The starting design is a 77-residue minibinder that lays two helices against a glycosyl transferase from Chloroflexota. All structures and binding effects here are predicted by computation, with no input from experiment.

Target sequence: MFLSIIIPAYNESSILENSLIKIQDFLYEKDFQYEIIIINDGSTDNTLEIANLLASKNINIKVINITHKGKGAAVKKGILSSNAKWSFLCDADLSMPIDELDKFLHEIKQDPSIDIIIANRSHLKSHVYKEPKIRHNLGILFNIFVKFLLLKNFNDTQCGFKLFNNLTTSKIFKQQKINGFSFDVEILFLSSKLKQNIKEIPIEWYYNSSSSVKFSNGSKAFLEIILILIFRILRKYKYN

Starting binder: DDDDDDDDDDDDESREQYKELMEEFLSLFQEAMKLGEEVKEKYKNGEHDEDDEDVSENTIKLIMAALAFSFFVFMAQ

Backbone model:
Amino acid sequence: MFLSIIIPAYNESSILENSLIKIQDFLYEKDFQYEIIIINDGSTDNTLEIANLLASKNINIKVINITHKGKGAAVKKGILSSNAKWSFLCDADLSMPIDELDKFLHEIKQDPSIDIIIANRSHLKSHVYKEPKIRHNLGILFNIFVKFLLLKNFNDTQCGFKLFNNLTTSKIFKQQKINGFSFDVEILFLSSKLKQNIKEIPIEWYYNSSSSVKFSNGSKAFLEIILILIFRILRKYKYN
Amino acid sequence: DDDDDDDDDDDDESREQYKELMEEFLSLFQEAMKLGEEVKEKYKNGEHDEDDEDVSENTIKLIMAALAFSFFVFMAQ
Repeated sequence: MFLSIIIPAYNESSILENSLIKIQDFLYEKDFQYEIIIINDGSTDNTLEIANLLASKNINIKVINITHKGKGAAVKKGILSSNAKWSFLCDADLSMPIDELDKFLHEIKQDPSIDIIIANRSHLKSHVYKEPKIRHNLGILFNIFVKFLLLKNFNDTQCGFKLFNNLTTSKIFKQQKINGFSFDVEILFLSSKLKQNIKEIPIEWYYNSSSSVKFSNGSKAFLEIILILIFRILRKYKYN
Repeated sequence: DDDDDDDDDDDDESREQYKELMEEFLSLFQEAMKLGEEVKEKYKNGEHDEDDEDVSENTIKLIMAALAFSFFVFMAQ
């Protein structure tokens, strides 16, 4: 098994089937063995039923249902359930077109020593629509906290498309404590402390606004950054 | 009546999502406050690391200020 596609899903019933069709069509032409792991993060809509139907039609699709805890919890469950050499974290909405996965695959072919590849929406070649001004300013404050407290060298930790070497990164995910949207910062923090090889690449990105909930998620994300720092100070992490 | 029922279902779903987010934030905030006090006591008792790992009185002040800020951002939603 070469690649696991890890798809955390929470209330994605309107888009999940179309996204899985695109992912399967992309993977059909590939000459490697793959699996798709959908983690249903305790959805309140028909997401689980749709995921189970997709899995009934394709033996390569696996569904894991968990009690709702957040995107980080779903990602951790999916990564630690992977049977592949590489895991690709993939948002269900395909804000990055799945064809961009070829850029990630090219990079690990060129340099097999890479431990993590992250998409960087801030690259000159990235295509991103402008956010509302208030959210932009809160995003600046969030990035300042991340840089000041934990991770000085990253401009976009939150992009939901990342490739992980399961052999070298599984020990990081075993230590993951953040269940929400700041889990990305935690994983990259731990990887950096272990001096792992992290590469950033440019991608095409189509912004999907889900505006009513973002401020509440933003506050929780700030709080999660503070928790990562506290866990560091209290020696809750291992840097071997 | 059916249309009214559909409208009520949409409102109930949005209200339930908001409640869930509020409960998750407040639970996490209580945990963070408790752990922040642990950091503060560890520092006062001299149980901090003497290396570049990075607990100073300024670090503790930053943690407490950041906790207060996160609560204000949450309340301003």

The binder sits mainly on a hydrophobic helix near the target's C-terminus. From its first helix, F25, L28, F29, A32, L35 and V39 cover target L223, L227, F231, I233 and L234. From its second, I63, A66 and L67 meet target I226, L229 and I230, while V73 and F74 rest on target S219. Salt bridges join binder E24 to target K220 and binder D49 to target R235. Each variant is compared with its parent, the best design so far.

The first variant is E24S/F69L. In the first helix, E24 pairs with target K220; in the second, F69 has no lasting contact. The pair is predicted to be tolerated, and the parent stays. S24 hydrogen-bonds to K220, L69 remains unengaged, and binder L28 and S70 gain contacts with target E224 and F222. A hydrogen bond can apparently stand in for the salt bridge here.

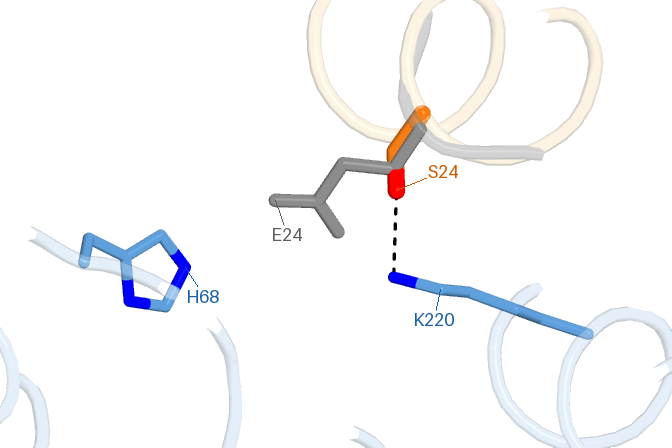
E24S near target H68 and K220, with the old side chain in gray, the new one in orange and target residues in blue. Here and below, any dashes link polar atoms that lie close in one sampled model; only those that persist from model to model count as bonds in the text.

E13R reverses a charge at the start of the first helix, where E13 only grazes target T44. The predicted effect is neutral, and the change is not kept. R13 brushes target T44 and D45 without forming a salt bridge, so the position is probably too peripheral for its charge to matter much.

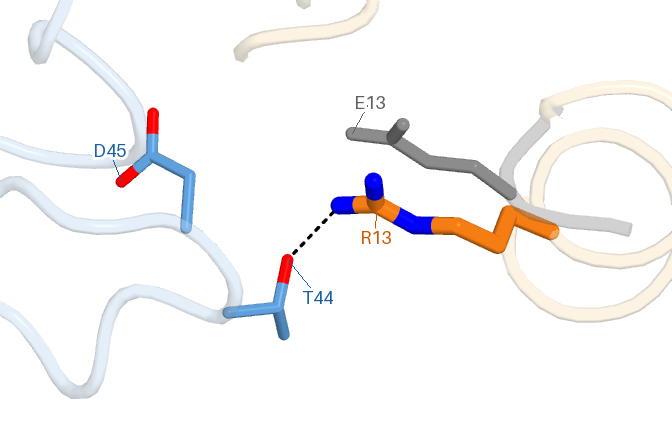
E13R beside target T44 and D45.

E38K reverses a charge late in the same helix, where E38 leans on target L234. This change is predicted to be damaging. K38 still lies against L234, so the contacts do not explain the loss. One possibility is that a lysine is less welcome near the target's basic R232, R235 and K236.

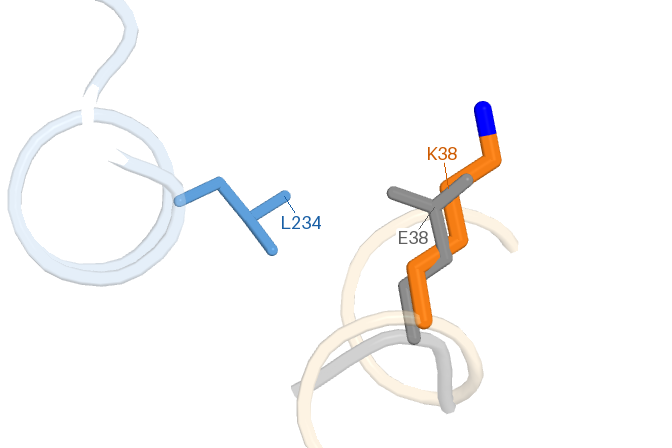
E38K next to target L234.

E20A/V55P alters a glutamate that hydrogen-bonds to target H68 and a loop valine that rests on target I233. The predicted effect is strongly negative, and no reliable binding arrangement emerges. Proline restricts the backbone and could distort the approach to the second helix, though its effect cannot be separated from that of the alanine.

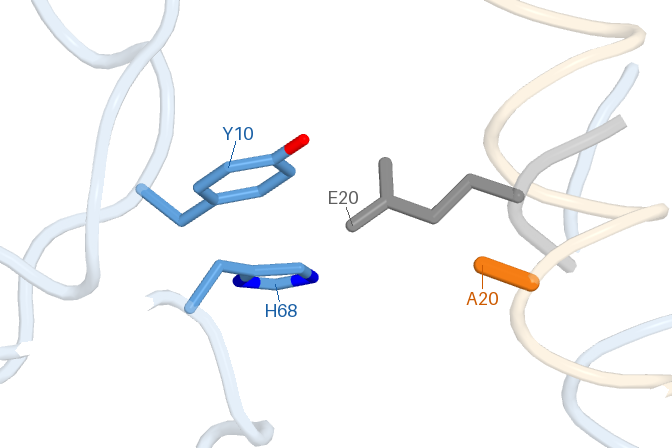
E20A near target Y10 and H68, with the variant overlaid on the parent's pose.

E24T/L67M changes the partner of target K220 together with a second-helix leucine that touches target I226. The combination is predicted to be very damaging, leaving the binder's placement uncertain. Threonine branches close to the backbone and suits a helix less well than glutamate, while methionine reaches farther than leucine. Either could be responsible.

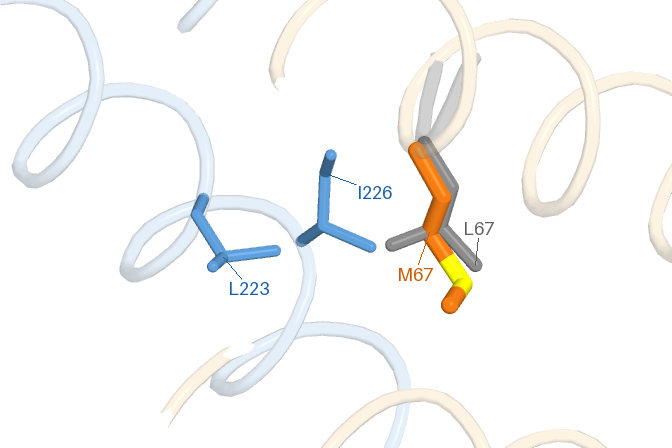
L67M with target L223 and I226.

E24K/F69M returns to the glutamate paired with target K220 and the phenylalanine with no regular partner. The predicted effect is negative. K24 has no bond to K220 and only skims target H68, and M69 finds nothing to hold. Replacing an attraction to K220 with a like charge is the likelier cause, although the changes come together.

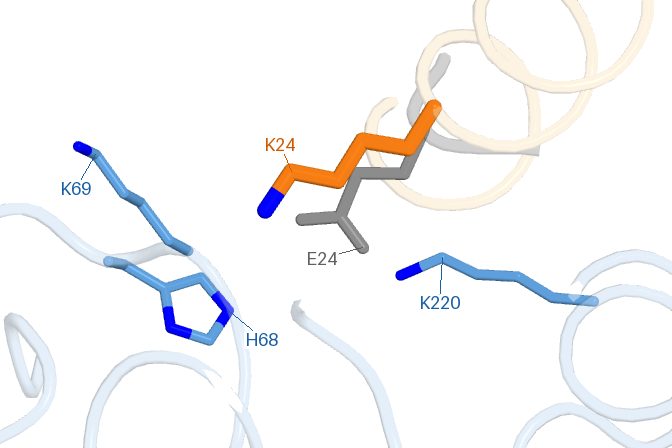
E24K among target H68, K69 and K220.

F25V/A32M shrinks one first-helix residue and enlarges another. F25 spans target S219, K220 and L223, and A32 sits against target L227. The variant is predicted to be severely damaging, and the complex cannot be modelled with confidence. Valine may leave a gap where the ring was, and methionine may crowd a spot where alanine lets the helices approach closely.

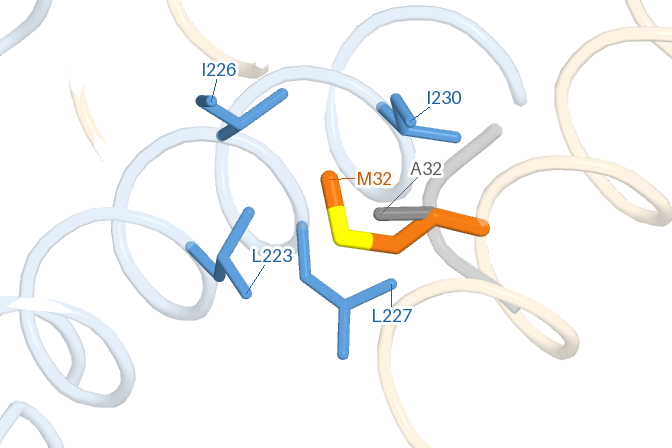
A32M facing target L223, I226, L227 and I230.

V73S acts near the end of the second helix, where the valine presses on target S219. It is predicted to be advantageous, and this variant becomes the parent. S73 touches S219 only lightly, while binder A66 and S70 now lie against target F222. A small polar side chain plausibly suits the neighboring serine and lets the helix settle closer to F222.

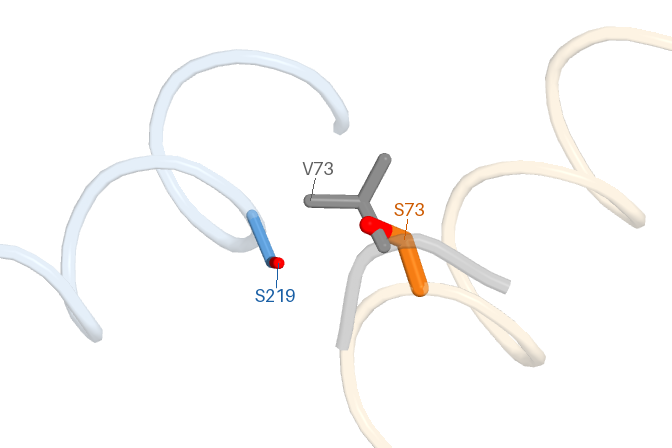
V73S beside target S219.

E53Q/F74L removes a loop charge in faint contact with target R232 and trims the ring that rests on target S219. Here the predicted effect is strongly negative. Q53 has no persistent partner, L74 just reaches target S216 and S219, and binder A66 loses target F222. Weaker attraction to the basic patch, looser seating of the second helix, or both could account for it.

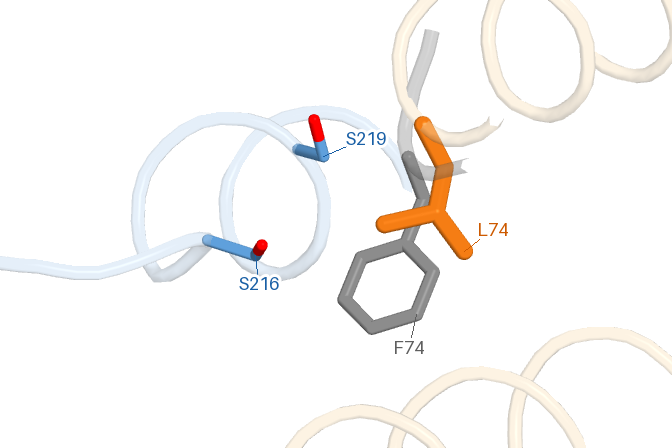
F74L near target S216 and S219.

L28P/F29L falls in the middle of the first helix. L28 contacts target K220, L223, E224 and L227, and F29 contacts target L223. The pair is predicted to be highly damaging. P28 retains only K220 and L223, and L29 keeps L223. Binder L35 and V39 pick up target I230, but S70 and F74 lose target F222 and S219. Proline cannot donate a backbone hydrogen bond, so it probably distorts the helix and unsettles the rest of the interface.

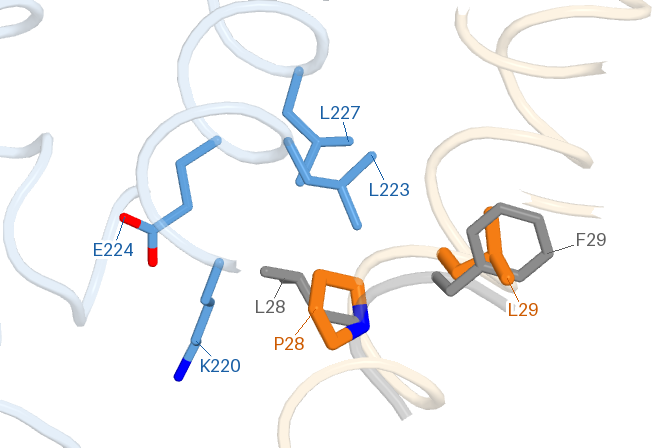
L28P and F29L against target K220, L223, E224 and L227.

E24V/L35M involves E24, which in this parent bonds to both target H68 and K220, and L35, which lies on target F231 and L234. The predicted effect is sharply negative, with no dependable model of the complex. Valine can make neither polar bond, and methionine may fit the hydrophobic patch less snugly than leucine; their shares are unresolved.

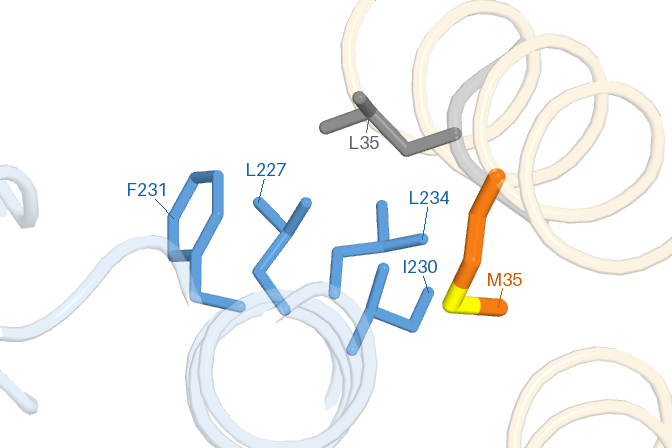
L35M by target L227, I230, F231 and L234, with the variant overlaid on the parent's pose.

L28E/F74M puts a charge in place of the leucine spanning target K220 to L227, and a flexible chain in place of the ring on target S219. The variant is predicted to be tolerated but does not replace the parent. E28 takes over the salt bridge to K220 from binder E24, at the price of sitting near the like-charged target E224. M74 keeps S219, and binder L35 gains target I230. Gains and losses seem to cancel.

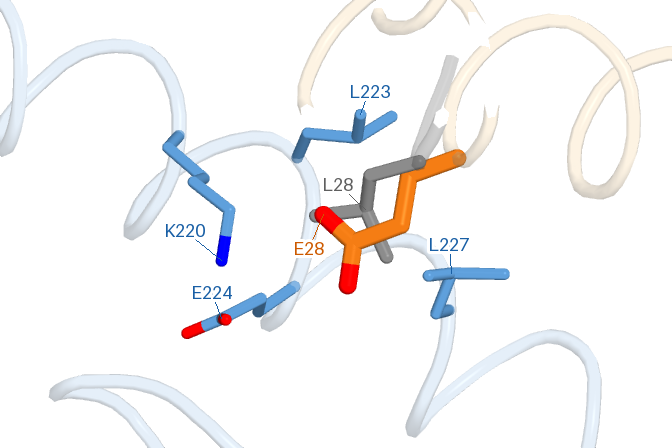
L28E with target K220, L223, E224 and L227.

In E38V/A66Q, the original glutamate touches target L234 and the alanine nestles against target F222 and I226. A large negative effect is predicted. V38 keeps L234, whereas Q66 holds I226 but trades F222 for target F145. Binder S70 also loses F222, although L35 gains target I230 and L62 gains target F148 and L149. A longer polar side chain may push the second helix off F222, and losing the charge at 38 may contribute too.

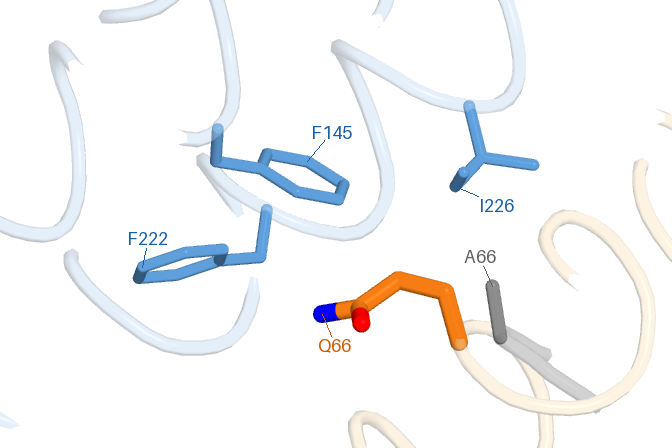
A66Q among target F145, F222 and I226.

L62F/L67I reshapes two hydrophobic residues in the second helix. L62 makes only glancing contact with target F148 and L149, and L67 rests on target I226. The predicted effect is positive, and both changes pass into the new parent. F62 sits against L149 and I226, while I67 lightly touches target L223, I226 and I230. Binder A32 and S70 gain L223 as F29 loses it. The larger ring likely fills space between two target helices, though neither change is tested alone.

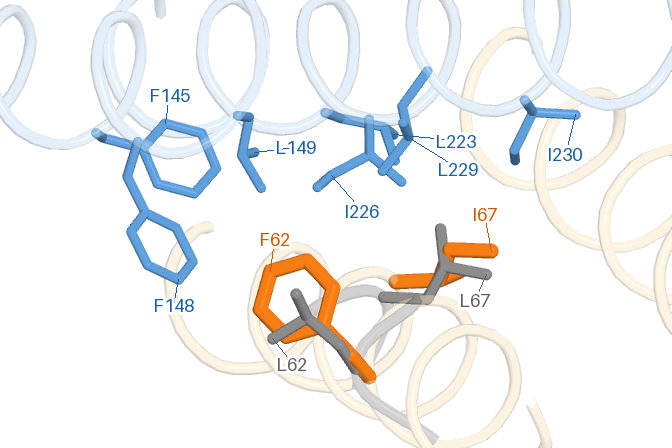
L62F and L67I with target F145, F148, L149, L223, I226, L229 and I230.

V39Y/V55I enlarges two valines: V39, which meets target I230, I233 and L234, and V55, which meets target I233. This is predicted to be very damaging, and the binder has no well-defined position. Both valines already reach the same end of the target helix, so there may be little room for more bulk, especially a tyrosine ring.

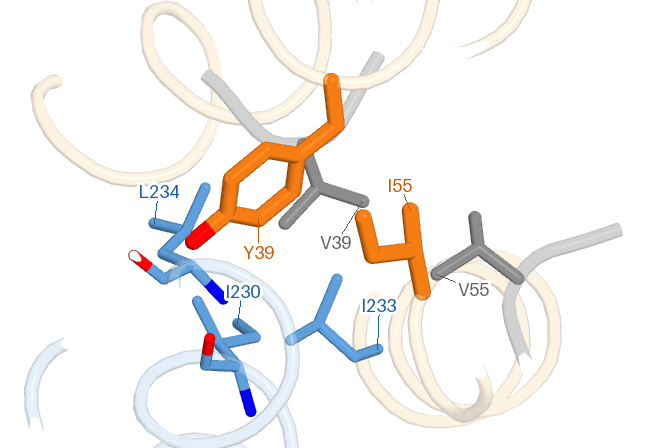
V39Y and V55I near target I230, I233 and L234, with the variant overlaid on the parent's pose.

Q17F/E24Q changes a first-helix glutamine that grazes target N11 and the glutamate bonded to target H68 and K220. The predicted effect is heavily negative. The binder shifts: F17 lands on K220, Q24 has no stable partner, and binder I63 loses target L229. The new ring may favor a different alignment, which a neutral residue at 24 does less to resist.

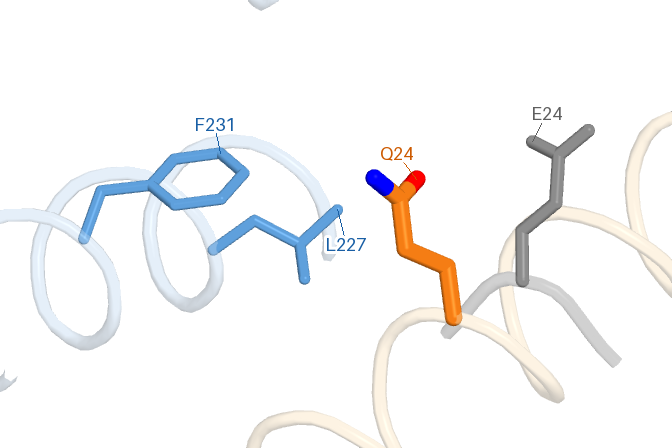
E24Q with target L227 and F231, the parent overlaid on the variant's pose.

E20I/F74M changes E20, now hydrogen-bonded to target Y10, and F74, which rests on target S219 and makes a backbone hydrogen bond to it. The pair is predicted to be advantageous and is carried forward. I20 only brushes target Y10 and H68, but binder Q17 now lies against Y10 and hydrogen-bonds to it. M74 stays on S219, and binder D54 loses a salt bridge to target R232. The benefit may come from Q17 taking over Y10, but it cannot be assigned to either change alone.

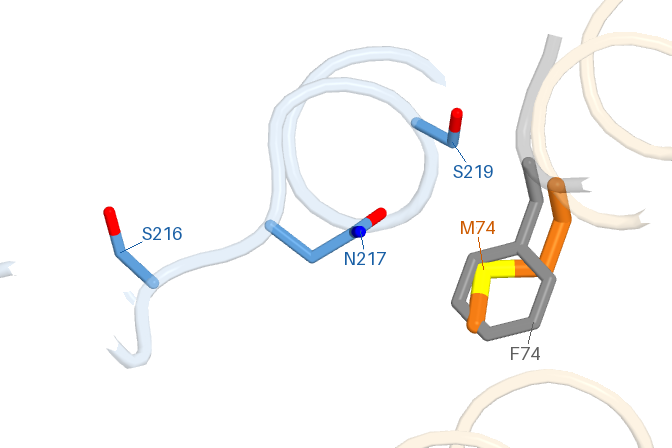
F74M beside target S216, N217 and S219.

This last variant is the best overall, carrying E20I/L62F/L67I/V73S/F74M. Its predicted binding is much better than that of the starting design, and its interface is modelled with confidence.

Final binder: DDDDDDDDDDDDESREQYKILMEEFLSLFQEAMKLGEEVKEKYKNGEHDEDDEDVSENTIKFIMAAIAFSFFSMMAQ

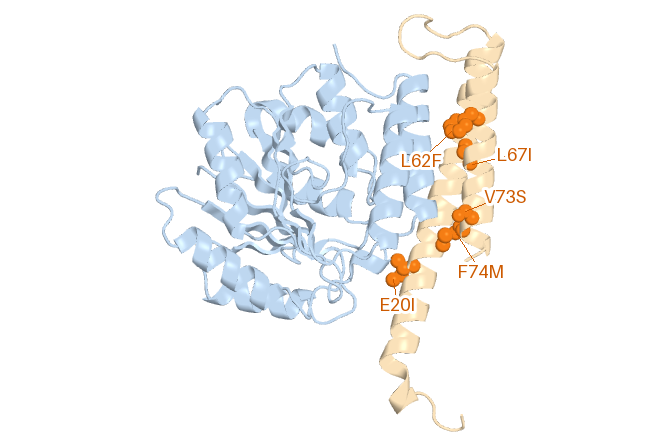
The final complex, with the target in pale blue, the binder in pale orange and the side chains that differ from the start as orange spheres.

The predictions favor two intact helices covering the target's hydrophobic stretch from F222 to L234. Binder F25, L28, L35, V39, V55 and I63 supply much of the nonpolar surface, although 28 can accept a glutamate that pairs with target K220. An aromatic ring at 62, introduced with isoleucine at 67, links target L149 and I226. Small residues at 32, 66 and 70 appear to allow a close approach to target F222, L223 and L227. Beside target S219, the preference is for serine at 73, the only gain traced to a single change, with methionine workable at 74.

At the edges, the models favor polar partners. Binder Q17 bonds to target Y10 and T44, and position 24 suits a side chain that can bond to target K220, glutamate or possibly serine. Acidic D49, D52 and E53 pair with target R235 and R232, and K42 bonds to the backbone of target I233. Lysine at 38 is disfavored on its own. On the evidence of paired changes, the predictions also argue against proline at 28 or 55, extra bulk at 32, 39 or 66, a smaller side chain at 25, and a positive or β-branched residue at 24.